A phenylalanine on a helix of the target, an AbiTii domain-containing protein from an unclassified Pseudanabaena, sits among side chains from two helices of a 92-residue minibinder. All structures here are computed, and each outcome reflects a prediction about the interface rather than a measured affinity.

Target sequence: MLDAHSFDTVLLALESEPPAEALDEIGNGIRSGSLSDALLKLHDFAQANGQTALSQWAIAELNGYATDVTYPSYRTVSLQYFDSSGQAISSLSEPYGSWPLLNGVQILELHIKYGLTLKLPPEILDFLSQACDRKVFGGHVSPNQIEQLIAAIRTEAINQLKAL

Starting binder: SHSPEYLEALREALVYVLRAEARSAGGLSEEEIEAVAEELVKEAESLPTEEVARSVWIMVQGLYAKAKVVSDDGETAIIRDANGVEYRLKRQ

Predicted starting complex, target first:
């Protein structure tokens, strides 16, 4: 029965709950492993340790952002539009080239592997083609930009770990 | 001023987007979707084409953001948006 030091005892218990080995494992996974796996572990760790903002960030990066939610600026990529002959449509790329890529990391990792060329539904293509007065085929995000986005997520995750 | 062809293409794009939203969140009948699309076309009639195109594009990326992985066999992946449109991706 240790009432006299209950505040200090609670503080010591709270400080000792997150083991250094768990943080090292998460950090190593962020740097060199599957980012999807690392974000899940980071989410679980943050939730278990009362780090609500970090937990919410990790799960949002893992599963993706809704369009009505504030998302990090590093989620903005350049989208290049093409006509059916493969020519860039600069009139769309200049005013609409900043495009939030809000998919979760699992899908981003797919796009590194397979590339990203959006074949749009016919209704959308018909409208965009009318709007820009030429036939729009689709849009493209370069693999390098997707790799840079992944690297930005890794960097943010490491920064969040260091701030603990 | 916008041509009738432009306004009809816009209406069909908006119906596509609204239908996808109804399938993912529920709530709108086909009649309600068509009524909302007509209201939005009416509002868009006075807007520059570029602003309308940007708005449509933002709505489309919202549909893409909700896409889910259906399969990934290492050579081909399939993802599906909220309207059930599948995108086949092939390893390069």
């Amino acid at each position: 029965m240790l009432d006299a030091h209950s505040f200090d005892t609670v503080l010591l218990a709270l400080e000792s709950e997150p083991p250094a080995e768990a943080l090292d494992e998460i950090g190593n996974g962020i740097r060199s492993g599957s980012l999807s796996d690392a974000l899940l572990k980071l989410h679980d760790f943050a939730q278990a340790n009362g780090q609500t903002a970090l937990s919410q960030w990790a799960i949002a990066e893992l599963n993706g952002y809704a369009t009505d939610v504030t998302y990090p600026s590093y989620r903005t990529v350049s989208l290049q539009y093409f006509d059916s002959s493969g020519q860039a449509i600069s009139s769309l790329s200049e005013p609409y080239g900043s495009w939030p890529l809000l998919n979760g990391v699992q899908i981003l990792e797919l796009h590194i592997k397979y590339g990203l060329t959006l074949k749009l539904p016919p209704e959308i293509l018909d409208f965009l083609s009318q709007a820009c007065d030429r036939k729009v085929f689709g849009g493209h995000v370069s693999p390098n930009q997707i790799e840079q986005l992944i690297a930005a997520i890794r960097t943010e995750a490491i920064n969040q770990l260091k701030a603990l | 001023s916008h041509s009738p062809e432009y306004l009809e293409a816009l209406r069909e794009a908006l119906v596509y987007v609204l239908r996808a939203e109804a399938r993912s969140a529920g709530g709108l009948s086909e009649e309600e979707i068509e009524a909302v699309a007509e209201e939005l076309v009416k509002e868009a009639e006075s807007l520059p084409t570029e602003e309308v195109a940007r708005s449509v594009w933002i709505m489309v990326q919202g549909l893409y953001a909700k896409a889910k992985v259906v399969s990934d066999d290492g050579e081909t992946a399939i993802i599906r948006d909220a309207n059930g449109v599948e995108y086949r991706l092939k390893r390069q």

That phenylalanine is Phe127, and binder helices 1 and 3 meet around it. Helix 3 continues past Tyr96, Trp99 and Asn103, while the binder's strands lie against Leu110 and Tyr114. Residues numbered above 92 belong to the target; lower numbers are the binder's unless stated otherwise. Each mutant is compared with the template, the best design so far.

The first mutant combines Y6V, A13Y, V52L and A67Y. Tyr6, Ala13 and Val52 all contact Phe127, with Tyr6 also reaching Gln130 and Ala131, while Ala67, in a loop, grazes Ile107. Predicted binding is weaker, and no reliable pose emerges. Reshaping so much around Phe127 may spoil the fit, but no single mutation can be blamed.

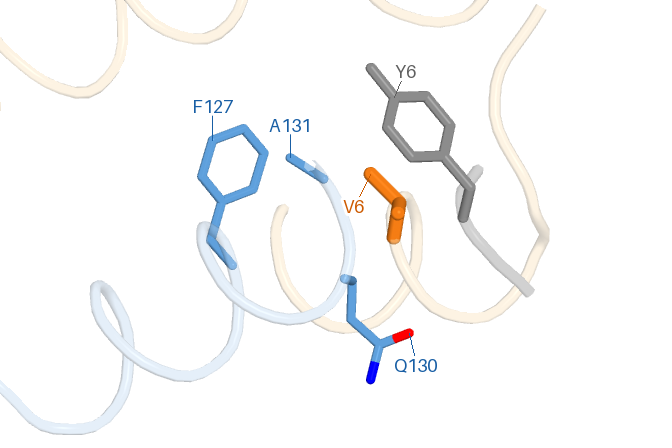
Y6V beside target Phe127, Gln130 and Ala131, with the old side chain gray, the new one orange and target residues blue. Only one of the repeated predictions is pictured each time, with dashes for its possible hydrogen bonds; the text follows the consensus of the predictions, so the two can differ.

A77V enlarges a strand 2 alanine that rests on Tyr114. Predicted binding is about the same. Val77 contacts Leu110 instead, and Leu89 gains packing, but Asp72 loses its salt bridge to Lys113 and its hydrogen bond to Tyr114. The gains and losses may cancel, and the template keeps alanine.

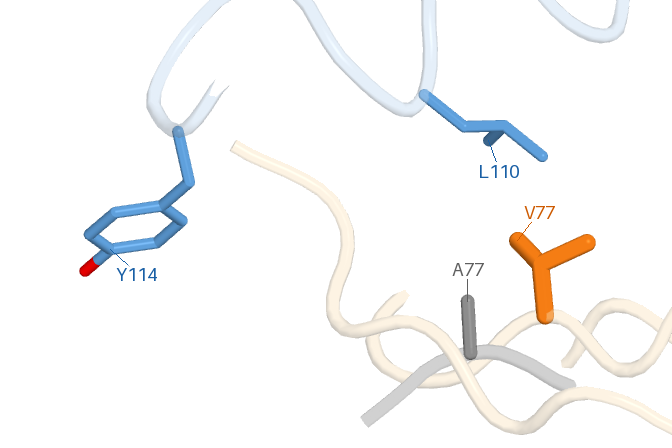
A77V with target Leu110 and Tyr114.

Y6M replaces the helix 1 ring lying against Phe127, Gln130 and Ala131 with a flexible chain. The result is weaker predicted binding, with no dependable placement of the binder. Methionine is hydrophobic, but it probably cannot substitute for the broad, rigid face of tyrosine.

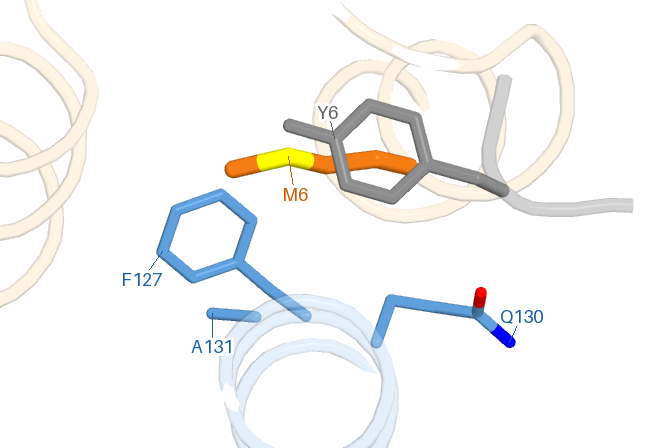
Y6M with target Phe127, Gln130 and Ala131.

In strand 2, I79L moves the branch point of a side chain that only brushes Leu110. Predicted binding hardly changes. Leu79 packs against Ile107, and Leu89 reaches His111. This spot seems to accept either isomer, and isoleucine stays.

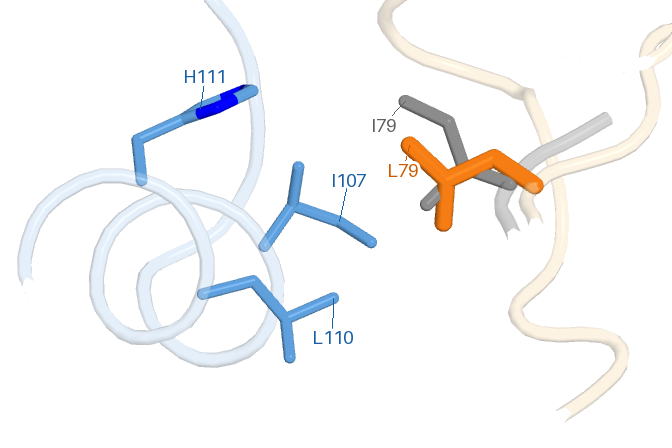
I79L with target Ile107, Leu110 and His111.

R54G removes a helix 3 side chain that hydrogen-bonds to the backbone of Pro95 and lies against Tyr96. Predicted binding is far weaker, and the pose becomes uncertain. Glycine offers no side chain to pack and also favors helices poorly, so both the contact and its support may suffer.

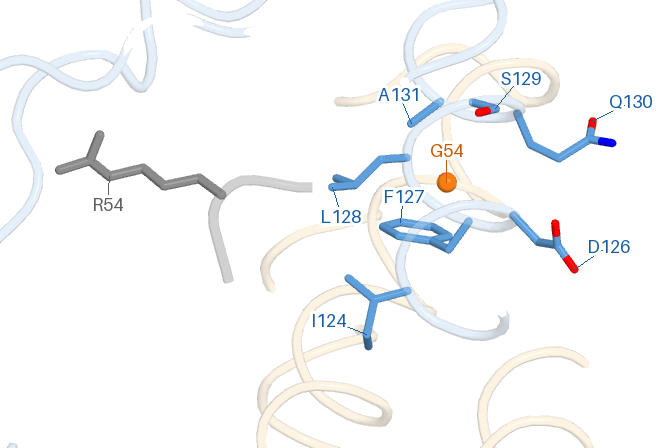
R54G, laid onto the template's pose, with target residues including Ile124, Phe127 and Ala131.

I58D puts a negative charge on helix 3, where Ile58 has no consistent target contact. This mutant has stronger predicted binding and becomes the template. Asp58 makes no steady contact either, so the contacts do not explain the gain.

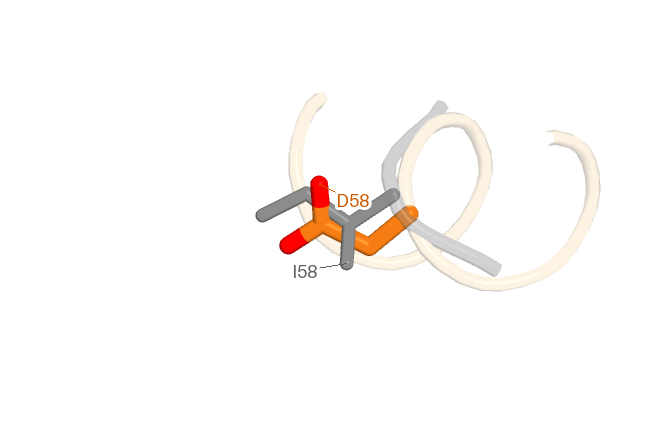
I58D, with no target residue close enough to be drawn.

Y6L places a branched aliphatic side chain where tyrosine meets Phe127, Gln130 and Ala131. Binding is predicted to be weaker. Leu6 reaches the same residues, but Ala13 loses touch with Phe127. Taken with the methionine result, this suggests that the ring's size and shape matter beyond simple hydrophobicity.

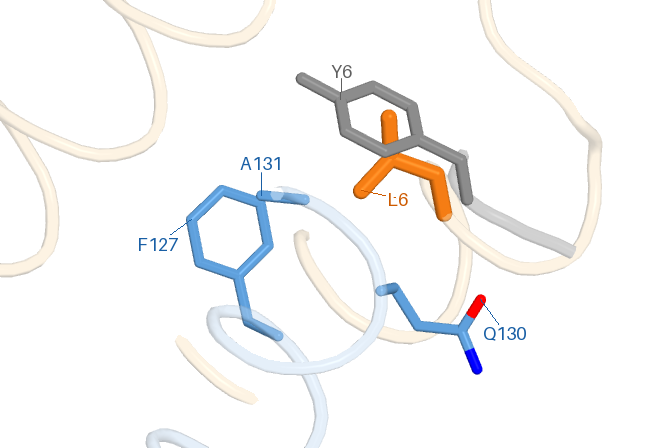
Y6L with target Phe127, Gln130 and Ala131.

Further along helix 1, Y16F removes the hydroxyl from a ring touching Pro121, Glu123 and Ile124. Predicted binding stays level. Phe16 retains Pro121 and Glu123, though not Ile124, and Trp57 loses contact with Leu128. The hydroxyl appears dispensable, but without a gain the template keeps tyrosine.

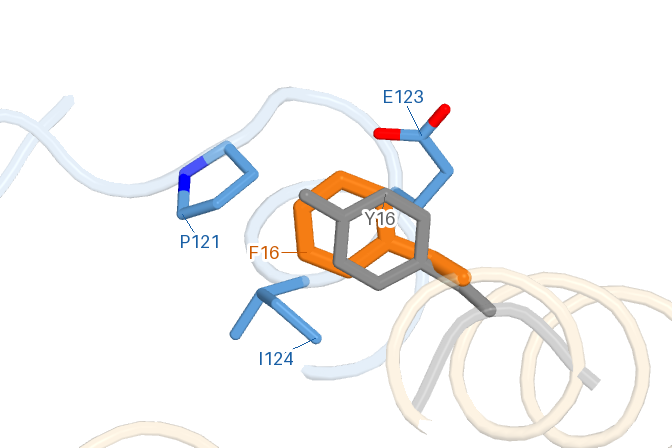
Y16F with target Pro121, Glu123 and Ile124.

R54K exchanges the arginine that contacts Tyr96 and the Pro95 backbone for another long, positive residue. There is no clear change in predicted binding, and the mutation is not kept. Lys54 still lies on Tyr96 but lacks the hydrogen bond, while Ala13 and Val56 pick up Ile124. Comparison with glycine suggests that a long, helix-compatible side chain matters more than that bond.

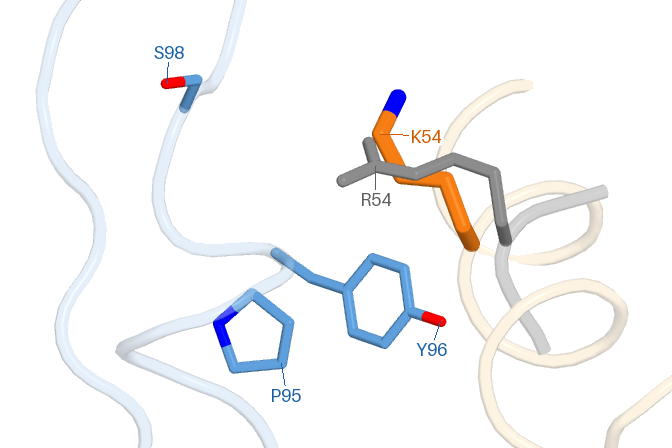
R54K with target Pro95, Tyr96 and Ser98.

A67I adds bulk to a loop residue in glancing contact with Asn103 and Ile107. Predicted binding is far stronger, giving a new template. Ile67 itself still only skims those residues. The notable change is at Trp57, which gives up packing against Leu120 and the target's Leu79 and Tyr81, settles against Tyr96 and Ser98, and hydrogen-bonds to the Tyr96 backbone. Isoleucine may act indirectly, by shaping the loop and adjusting how helix 3 sits.

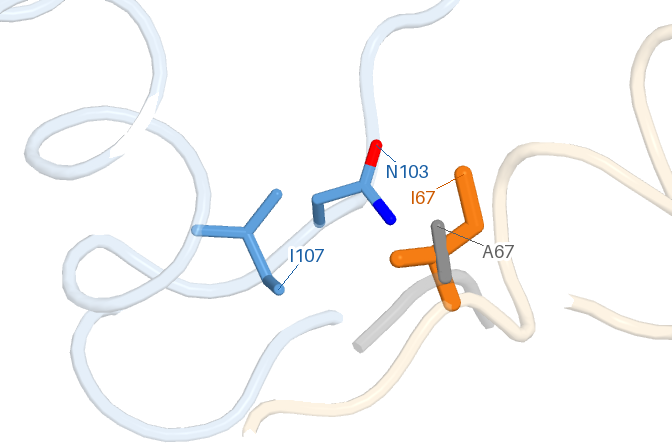
A67I with target Asn103 and Ile107.

A65G removes the methyl group from a helix 3 residue whose backbone hydrogen-bonds to Asn103. Far weaker predicted binding follows, and the binder shifts. Gly65 only grazes Leu102 and the target's Thr67, Ala9 and Val52 leave Phe127, and Trp57 loses its hydrogen bond to the target's Tyr81. Glycine can make the same backbone bonds as alanine, so added flexibility is a plausible cause.

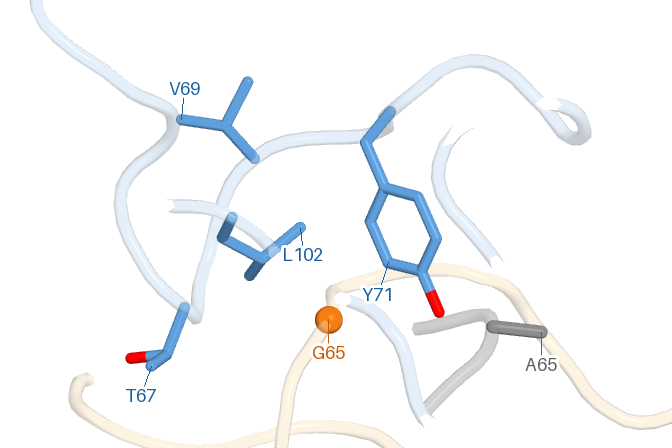
A65G, with the old binder laid onto the new pose, near Thr67, Val69, Tyr71 and Leu102 of the target.

In strand 1, V69T swaps a methyl for a hydroxyl where valine packs against Gln106, Ile107 and Leu110. Predicted binding is much weaker. The binder moves, leaving Thr69 just brushing Ile107, and Gln61 and Tyr64 lose hydrogen bonds to the target. Because threonine and valine are so similar in shape, the likely problem is polarity on a largely hydrophobic patch.

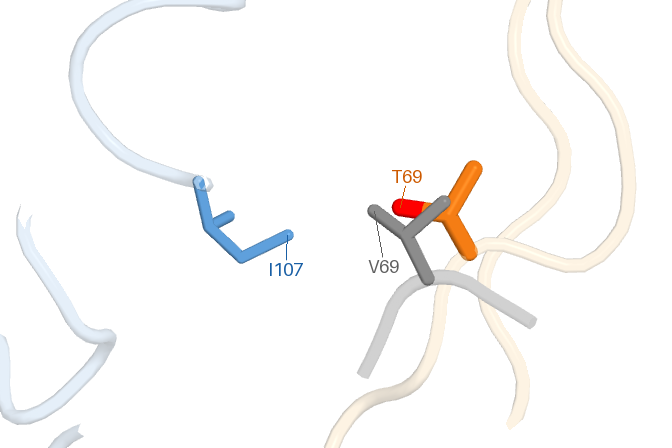
V69T, with the old binder laid onto the new pose, near target Ile107.

I67L changes the branching of the loop residue that skims Asn103 and Ile107. Here predicted binding is weaker, although Leu67 makes the same light contacts. Those contacts cannot account for the difference. Since isoleucine outperforms both alanine and leucine, branching next to the backbone may help set the loop's shape.

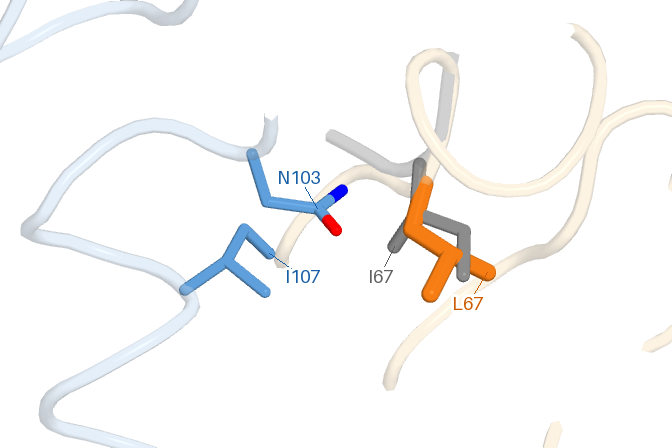
I67L with target Asn103 and Ile107.

The next mutant combines L47M, V52T, A53I and V69L. Leu47, in a loop, has no regular target contact; Val52 and Ala53 touch Phe127; and Val69 meets Gln106, Ile107 and Leu110. Together the mutations give stronger predicted binding, and all enter the template. Met47 still has no steady partner, Thr52 holds Phe127, Ile53 spans Tyr96, Phe127 and Ala131, and Leu69 packs against Leu110 alone. Thr76 loses a backbone hydrogen bond to Tyr114. Fuller packing at position 53 could contribute, but none of these mutations is tested separately.

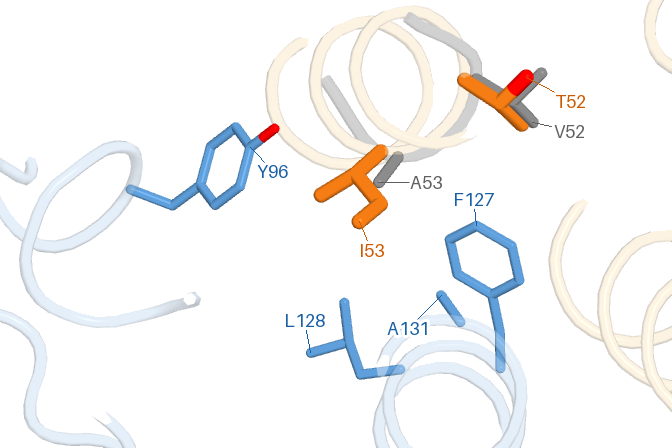
A53I and V52T with target Tyr96, Phe127, Leu128 and Ala131.

E5L, I53W, V56F and K68Y are made together. Glu5 and Lys68 lightly touch Gln130 and Ile107, respectively; Ile53 contacts Tyr96, Phe127 and Ala131; and Val56 rests on Phe127. Binding is predicted to be far weaker, and no trustworthy pose is found. The added rings may overcrowd Phe127, though the other mutations could also be responsible.

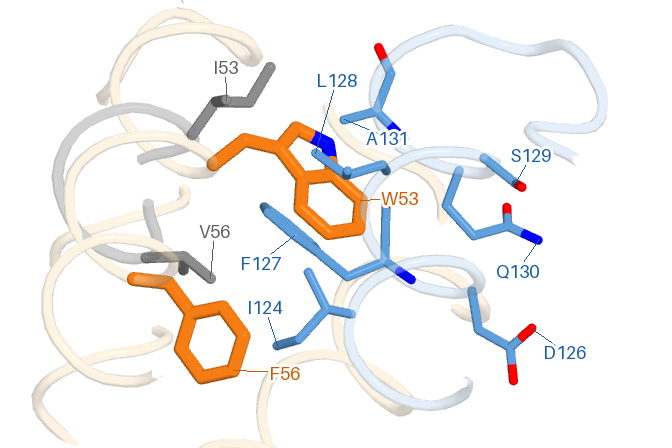
I53W and V56F, laid onto the template's pose, with target residues including Ile124, Phe127, Leu128 and Ala131.

Y64F removes the hydroxyl from a helix 3 tyrosine that packs against Trp99, Leu118 and Pro121. This residue also hydrogen-bonds to the Lys119 backbone and, through its own backbone, to Asn103. The mutant shows weaker predicted binding. Phe64 keeps the Asn103 bond and packs against Trp99, Leu101, Leu118, Lys119 and Leu120, but the bond to Lys119 is gone. Arg54 and Trp57 also lose hydrogen bonds, to Pro95 and the target's Tyr81. Unlike the hydroxyl of Tyr16, this one seems to help position the binder.

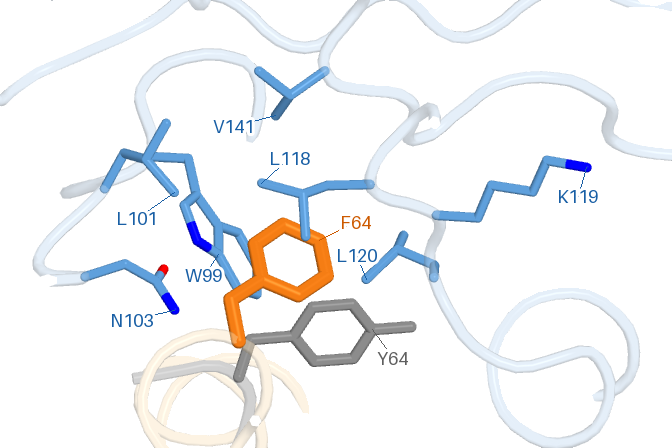
Y64F with target residues including Trp99, Asn103, Leu118 and Lys119.

T49V replaces a hydroxyl with a methyl where helix 3 meets Ala131. Predicted binding is essentially unchanged, and threonine stays. Val49 makes the same contact, suggesting that polarity matters much less here than at position 69.

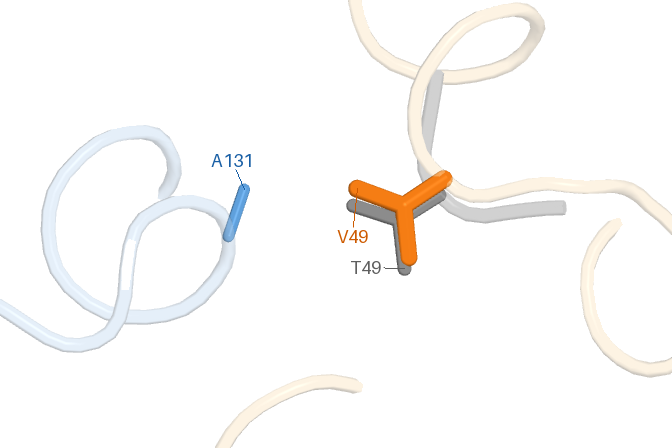
T49V with target Ala131.

The best design carries L47M, V52T, A53I, I58D, A67I and V69L. Its interface is modelled with confidence, and its predicted binding is far stronger than that of the starting binder.

Final binder: SHSPEYLEALREALVYVLRAEARSAGGLSEEEIEAVAEELVKEAESMPTEETIRSVWDMVQGLYAKIKLVSDDGETAIIRDANGVEYRLKRQ

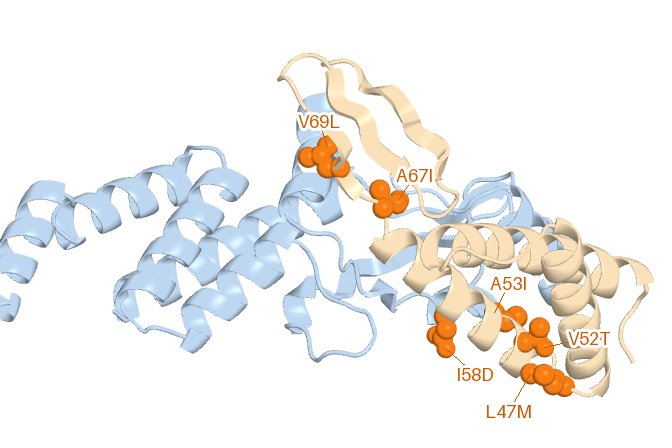
The whole final complex, with the target pale blue, the binder pale orange and side chains that differ from the start as orange spheres.

For this target, the predictions favor enclosing Phe127 with Tyr6 and modestly sized side chains at positions 9, 10, 13, 52, 53 and 56. Along helix 3, they favor a long residue such as arginine or lysine at 54 against Tyr96, tyrosine at 64 to bond with the Lys119 backbone, and alanine at 65 beside Asn103. Trp57 and Gln61 also pack and hydrogen-bond around Trp99, although neither is varied. Beyond the helix, position 69 suits a nonpolar residue against Leu110. Isoleucine at 67 and aspartate at 58 are favored despite making little or no direct contact, while positions 16, 49, 77 and 79 tolerate conservative changes.

The predictions argue against glycine at 54 or 65, methionine or leucine at 6, phenylalanine at 64, leucine at 67 and a polar side chain at 69. More tentatively, they discourage crowding extra aromatic rings around Phe127.